Scientist: The target is a RelE/StbE family addiction module toxin from Enterocloster: MDYKLHITEQAVEQLDWIISYLVSNLKNPTAARKLLSEIEIIYSYLESDPHIYPQCDDPFLRTKGYHKATVNHFQYVILFLIDDKSRTVYISGLFHEKENYGQKL

The starting nanobody, numbered sequentially along its chain, is: QVQLQESGGGLVQAGGSLRLSCAASGYSFGLYRMGWYRQAPGKEREFVAAIFFGILTEYADSVKGRFTISRDNAKNTVYLQMNSLKPEDTAVYYCAAERLFSSGEKYWGQGTQVTVSS

The predicted pose of the binder on its target:
């Protein structure tokens, strides 16, 4: 309940691309709204207690402190960093789970 | 710091059309839900329409099918096309920008008067 979210420009642009793809290419605005709803739920949990989500399995990302939240019903993951001193969660990116996102961070 | 400037209001006969514009500056596209609200004298401000991610739209039931919200990325401008206008649509129309995933960060324009005569 005490963490603020800092959403990076990359994470905003990635979400924008995915929403545009769902609506324009797949003609599925219902899926776009559901994706946004699931992300909003995750962001609410991050504000309350970001430590409920596990660190990344990848040793490089884990050493840097990255955590991962899987977006329910979608093949996307949210990568984020937790700064307990400033009580800030940095939303670093929104990736497809099969991406090599270690190379993109 | 988001700055919003509306235009396009005026007097129109019932059944007519108007197009409102809201020029925006100081924002990143994917961060803001852009919307139109309206307020008639003695009434509370009410939601009319919103657009976010440039493509995902919402409408109040009272305007659905008559009003269309859209966005011009090149001009950083949001539009409200109002067709089949009724006297009940008479109000000051406000453009608003609300930051996604963040409560309390909402910006308003100055408003533009729309008057629909019977």
């Amino acid at each position: 309940m005490d963490y603020k979210l800092h959403i990076t420009e990359q994470a905003v642009e990635q979400l924008d691309w995915i929403i545009s793809y769902l609506v324009s290419n797949l003609k599925n605005p219902t899926a776009a709204r559901k994706l946004l709803s699931e992300i909003e739920i995750i962001y609410s949990y991050l504000e309350s207690d970001p430590h409920i989500y596990p660190q990344c399995d990848d040793p490089f990302l884990r050493t840097k402190g990255y955590h991962k939240a899987t977006v329910n019903h979608f093949q996307y993951v949210i990568l984020f960093l937790i700064d307990d001193k400033s009580r800030t969660v940095y939303i670093s990116g929104l990736f497809h789970e099969k991406e090599n996102y270690g190379q993109k961070l | 710091q988001v700055q919003l400037q509306e235009s396009g209001g005026g007097l129109v006969q019932a059944g007519g059309s108007l197009r409102l514009s809201c020029a925006a500056s100081g924002y990143s596209f994917g961060l803001y839900r852009m919307g139109w609200y309206r307020q008639a004298p003695g009434k509370e401000r009410e939601f009319v329409a919103a657009i976010f991610f440039g493509i995902l739209t919402e409408y109040a039931d009272s305007v659905k099918g008559r009003f269309t919200i859209s966005r011009d990325n090149a001009k950083n401008t949001v539009y409200l096309q109002m067709n089949s206008l009724k006297p009940e649509d008479t109000a000051v129309y406000y453009c608003a920008a609300e930051r996604l995933f963040s409560s309390g960060e909402k910006y308003w324009g100055q408003g533009t008067q729309v008057t629909v005569s019977s």

Colleague: The structures and binding changes all come from computational predictions, not measurements.

Scientist: True or false: F101L would boost the binder's affinity for the target.

Colleague: False; predicted affinity goes down. The binder's F101, in CDR3, rests against the target's I7, L15, I39, E40 and Y43. That largely hydrophobic patch plausibly suits a broad aromatic ring better than a smaller leucine. The mutant has no reliable pose, though, so its contacts can't confirm that.

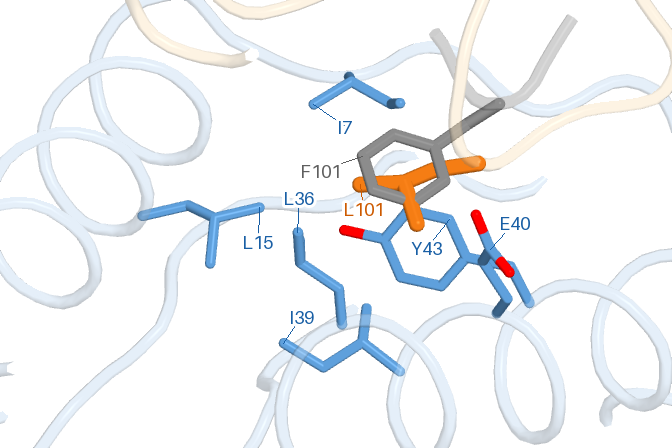
F101L beside the target's L15, I39, E40 and Y43, with the old side chain gray, the new one orange and target residues blue. These views use one predicted model apiece and draw its polar contacts as dashes; some don't hold up in repeat predictions, and the text doesn't count them.

Scientist: Does the L56F mutant bind more tightly than the best design so far?

Colleague: No; predicted binding is weaker. The binder's L56, in CDR2, lies against the target's P29 and R33. A rigid phenyl ring may fit there less easily than leucine, but the model can't place this mutant with confidence, so that is a guess.

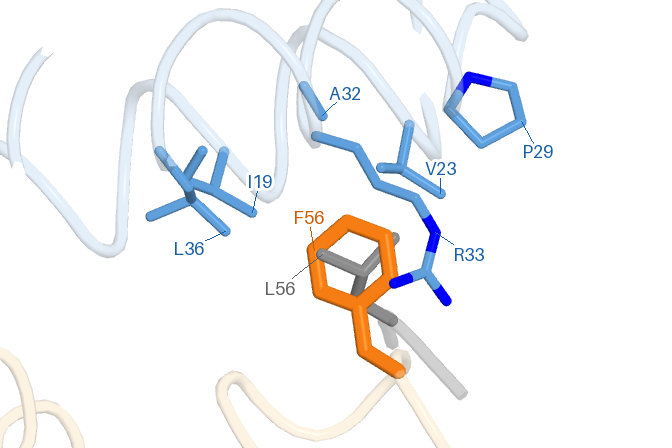
L56F with the target's I19, V23, P29, A32, R33 and L36.

Scientist: Does F53Y help or hurt?

Colleague: It hurts predicted binding. The binder's F53, also in CDR2, meets the target's L15, D16, I19 and L36. Tyrosine keeps the hydrophobic partners but loses D16. Its hydroxyl may be unwelcome here, since burying a polar group is costly unless it finds a hydrogen bond.

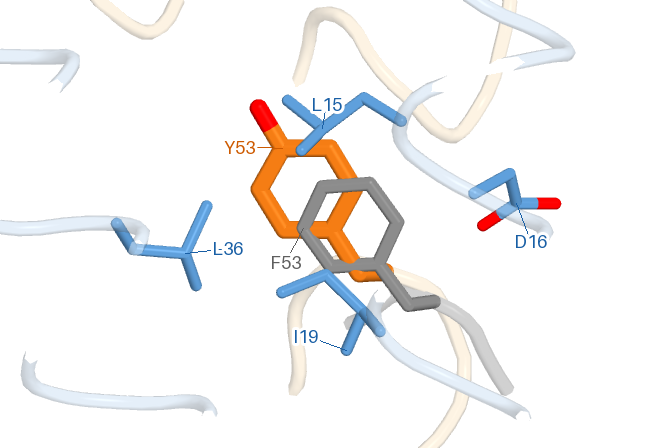
F53Y with the target's L15, D16, I19 and L36.

Scientist: Could I55L strengthen the binder's hold on the target?

Colleague: No, predicted binding stays about level. The binder's I55, in CDR2, leans on the target's V23, while leucine only grazes V23 and S24. Rearranging the same hydrophobic bulk seems to matter little, and the starting design remains the best so far.

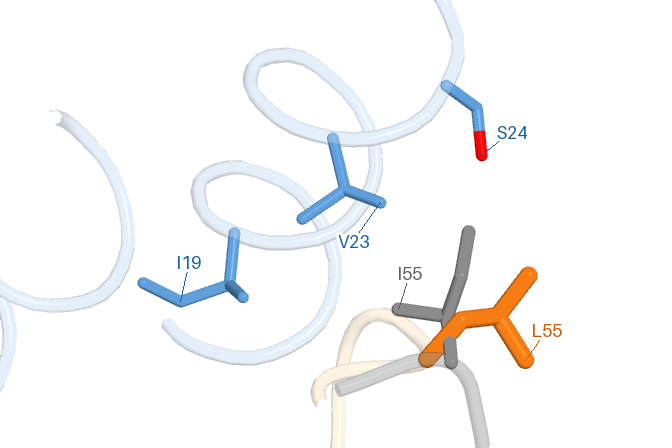
I55L with the target's I19, V23 and S24.

Scientist: Would F101I be expected to raise or lower binding?

Colleague: Lower it, the model predicts. As with leucine, no trustworthy pose emerges to show what becomes of the contacts around the target's L15, I39 and Y43. Both substitutions keep the binder's position 101 hydrophobic, which suggests that the ring's size or flat shape matters too.

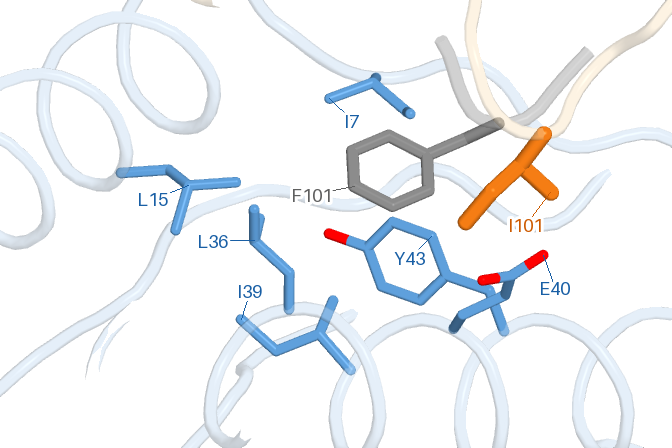
F101I laid onto the earlier design's pose, with the target's I7, L15, L36, I39, E40 and Y43.

Scientist: Is F53M harmful or helpful to the complex?

Colleague: Harmful, by prediction. Methionine still reaches the target's L15, D16 and I19, but no longer L36. A slender, flexible chain may fill this hydrophobic site less snugly than the ring, and it gives up more freedom of movement on binding.

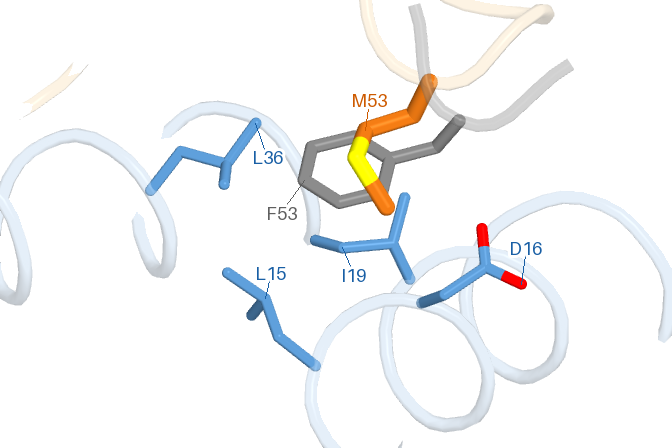
F53M with the target's L15, D16, I19 and L36.

Scientist: True or false: I55T would boost affinity.

Colleague: True, predicted affinity goes up. Threonine keeps isoleucine's contact with the target's V23 and also settles against S20, although the binder's F53 loses touch with the target's L36. A small side chain with both a methyl and a hydroxyl plausibly suits the boundary between a valine and a serine. I55T is carried forward.

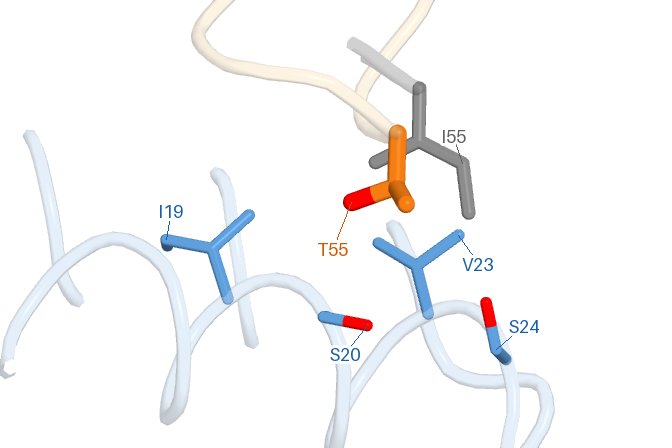
I55T with the target's I19, S20, V23 and S24.

Scientist: Does adding F101Y give tighter binding than the best design so far?

Colleague: No; it is predicted to bind more weakly. Phenylalanine sits against the target's L15, I39, E40 and Y43, whereas tyrosine lies against the more polar S44 and E47. Elsewhere, the binder's L31 picks up the target's I7, and the binder's L56 loses the target's I19. The hydroxyl may keep the ring out of its hydrophobic seat.

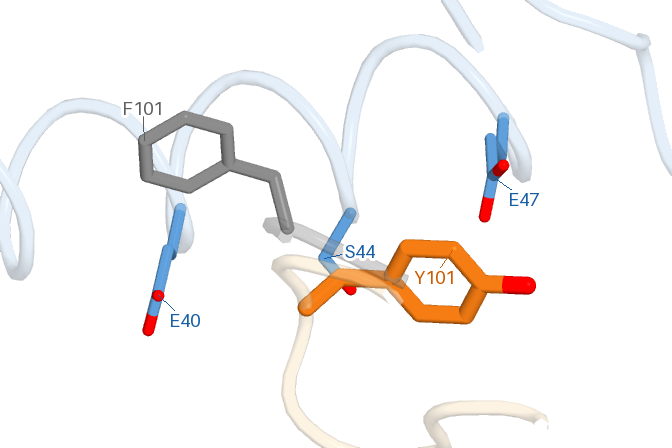
F101Y with the old binder laid onto the new pose, showing the target's E40, S44 and E47.

Scientist: Does G54T help or hurt?

Colleague: It helps, in the prediction. The binder's G54, in CDR2, only brushes the target's D16. Threonine nestles against D16, hydrogen-bonds to it through both backbone and side chain, and also bonds to the target's S20. The binder's T55 now hydrogen-bonds to S20 too, and its F53 regains the target's L36. This polar network probably explains the gain, and G54T joins I55T in the best design so far.

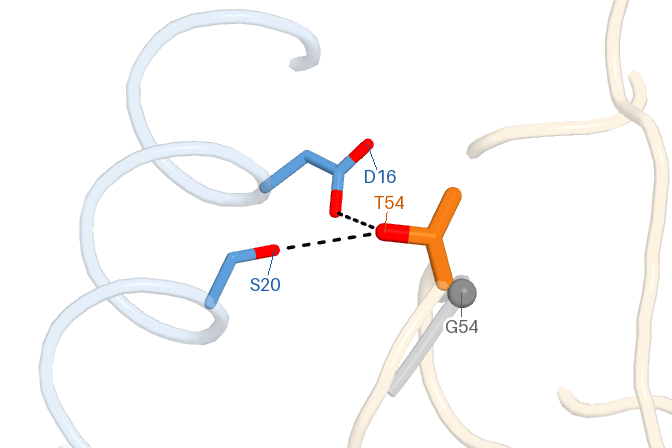
G54T with the target's D16 and S20.

Scientist: Could F53L boost binding from there?

Colleague: No, modelled binding stays about the same. Leucine holds the target's L15, D16 and I19 but not L36. The binder's F29 gains contact with D16, while its L31 leaves the target's V12, and its T54 loses the close fit against D16 and the bond to S20. A compact hydrophobe apparently suffices in this design. Methionine also lets go of L36, so that loss alone doesn't explain the outcomes. F53 stays.

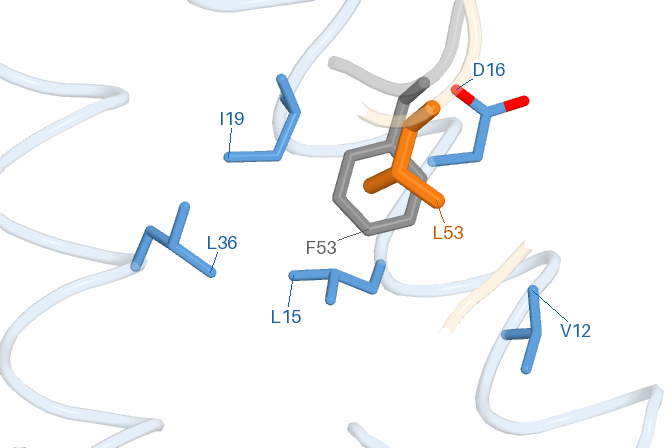
F53L with the target's V12, L15, D16, I19 and L36.

Scientist: Relative to the best design so far, would T55M raise or lower binding?

Colleague: It is expected to lower it. Methionine covers the target's S20 and V23 and extends to S24, but cannot replace threonine's hydrogen bond to S20. The binder's neighboring T54 also loses its S20 bond and its packing against D16. The extra reach seems a poor trade for those polar interactions.

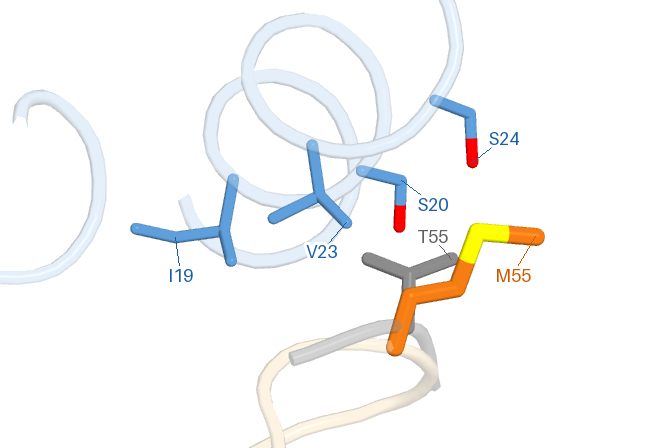
T55M with the target's I19, S20, V23 and S24.

Scientist: Is F53H harmful or helpful?

Colleague: Very harmful to predicted binding. Histidine touches the target's L15, D16 and L36 but loses I19, and the pose shifts. The binder's L31 trades the target's V12 for Y43, the binder's T54 loses its bond to the target's S20, and the binder's F101 leaves the target's L15. New salt bridges from the binder's R99 to the target's E40 and E47 don't make up for it. A polar ring probably suits this hydrophobic site poorly.

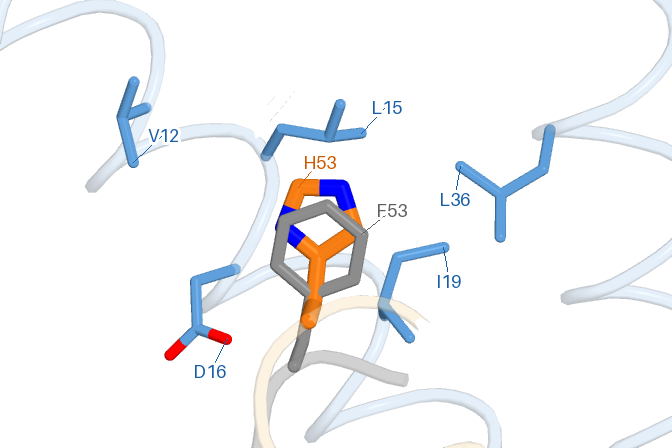
F53H with the target's V12, L15, D16, I19 and L36.

Scientist: True or false: T57G would boost affinity.

Colleague: False; predicted affinity stays roughly level. The binder's T57, in CDR2, hydrogen-bonds to the target's R33 through its backbone, and glycine does the same. The side chain therefore seems to contribute little. The best design so far keeps T57.

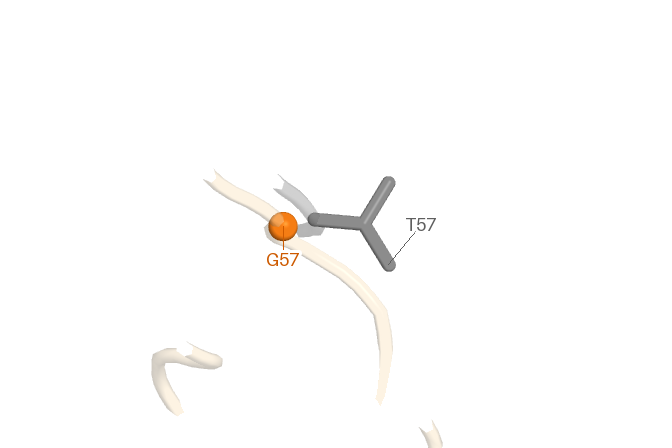
T57G, with no target residue close enough to be drawn.

Scientist: Does the T54R mutant bind more tightly than the best design so far?

Colleague: No, computed binding is essentially unchanged. Arginine lies against the target's D16, forms a salt bridge with it and keeps a hydrogen bond to S20, but threonine's backbone bond to D16 is gone. These look like comparable ways of satisfying the same polar partners. T54 is retained.

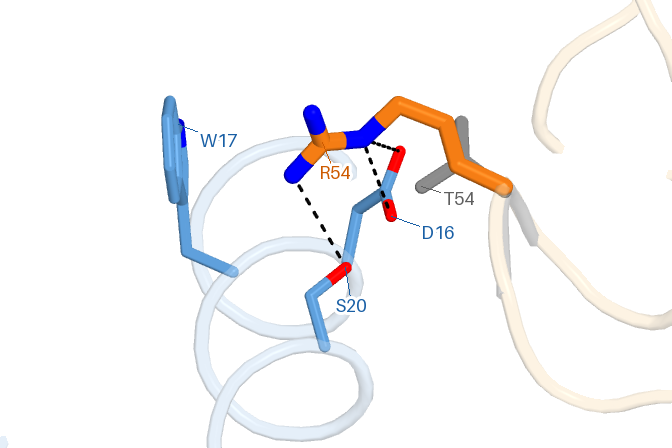
T54R with the target's D16, W17 and S20.

Scientist: Does G30E help or hurt?

Colleague: Neither, according to the model. The binder's G30, in CDR1, scarcely reaches the target's V12. Glutamate makes fuller contact, but valine offers its charge no partner, which may be why the added contact brings no clear benefit. G30 stays.

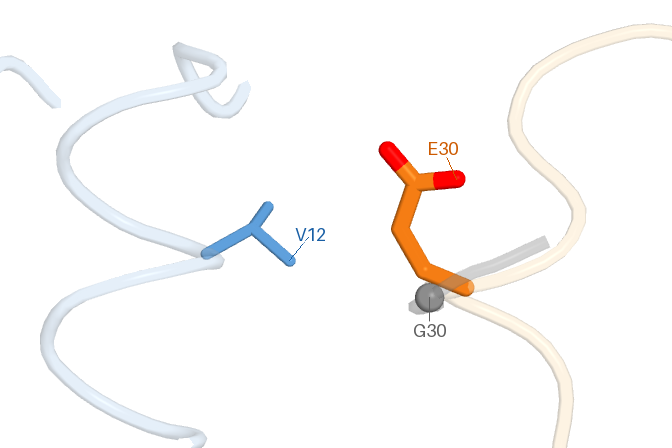
G30E with the target's V12.

Scientist: Could F52I boost binding?

Colleague: Yes, it is predicted to. At position 52 in the binder's CDR2, both phenylalanine and isoleucine rest on the target's L36, and with isoleucine the binder's F53 no longer does. The smaller, branched side chain may fit better, but the contacts don't explain the gain. F52I is carried forward.

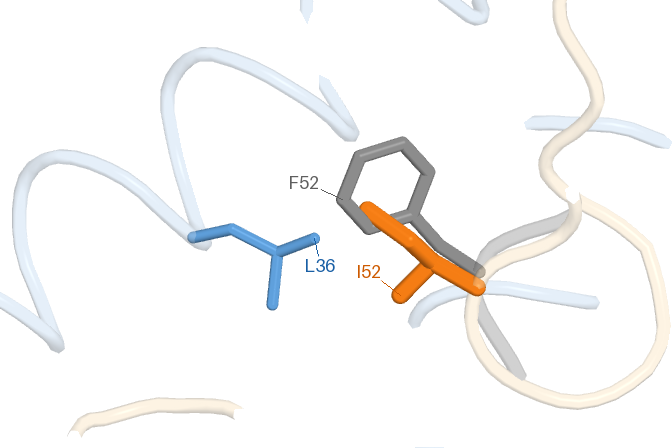
F52I with the target's L36.

Scientist: Which design comes out best overall?

Colleague: The one with F52I+G54T+I55T, all in CDR2. It is predicted to bind far better than the starting design, and the model is confident in its interface. Its sequence is: QVQLQESGGGLVQAGGSLRLSCAASGYSFGLYRMGWYRQAPGKEREFVAAIIFTTLTEYADSVKGRFTISRDNAKNTVYLQMNSLKPEDTAVYYCAAERLFSSGEKYWGQGTQVTVSS

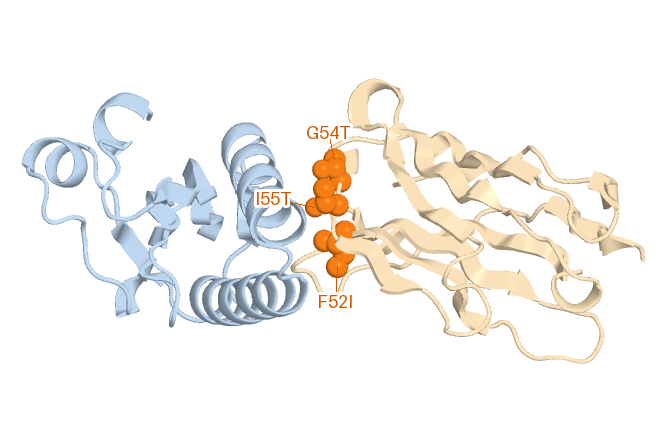
The whole final complex, with the target pale blue, the binder pale orange and the side chains that differ from the start as orange spheres.

Scientist: So what does this target want from a binder?

Colleague: The predictions favor hydrophobic side chains against its largely helical face, with polar groups where they have partners. The binder's F101 covers the target's L15, I39, E40 and Y43, and phenylalanine is preferred there to leucine, isoleucine or tyrosine. Binder position 53, against the target's L15, D16 and I19, favors phenylalanine and tolerates leucine. Isoleucine suits binder position 52, on the target's L36. The binder's L56 spans the target's I19, V23, P29, A32 and R33, and the binder's L31 covers the target's I7 and V12.

The target's D16 and S20 call for hydrogen bonds. Threonine or arginine supplies them at binder position 54, and threonine at 55 bonds to S20 while staying against the target's V23. Binder position 57 holds the target's R33 through its backbone, so its side chain seems less important.

The predictions argue against phenylalanine at binder position 56, methionine at 53 or 55, and polar rings at 53 or 101, above all histidine at 53.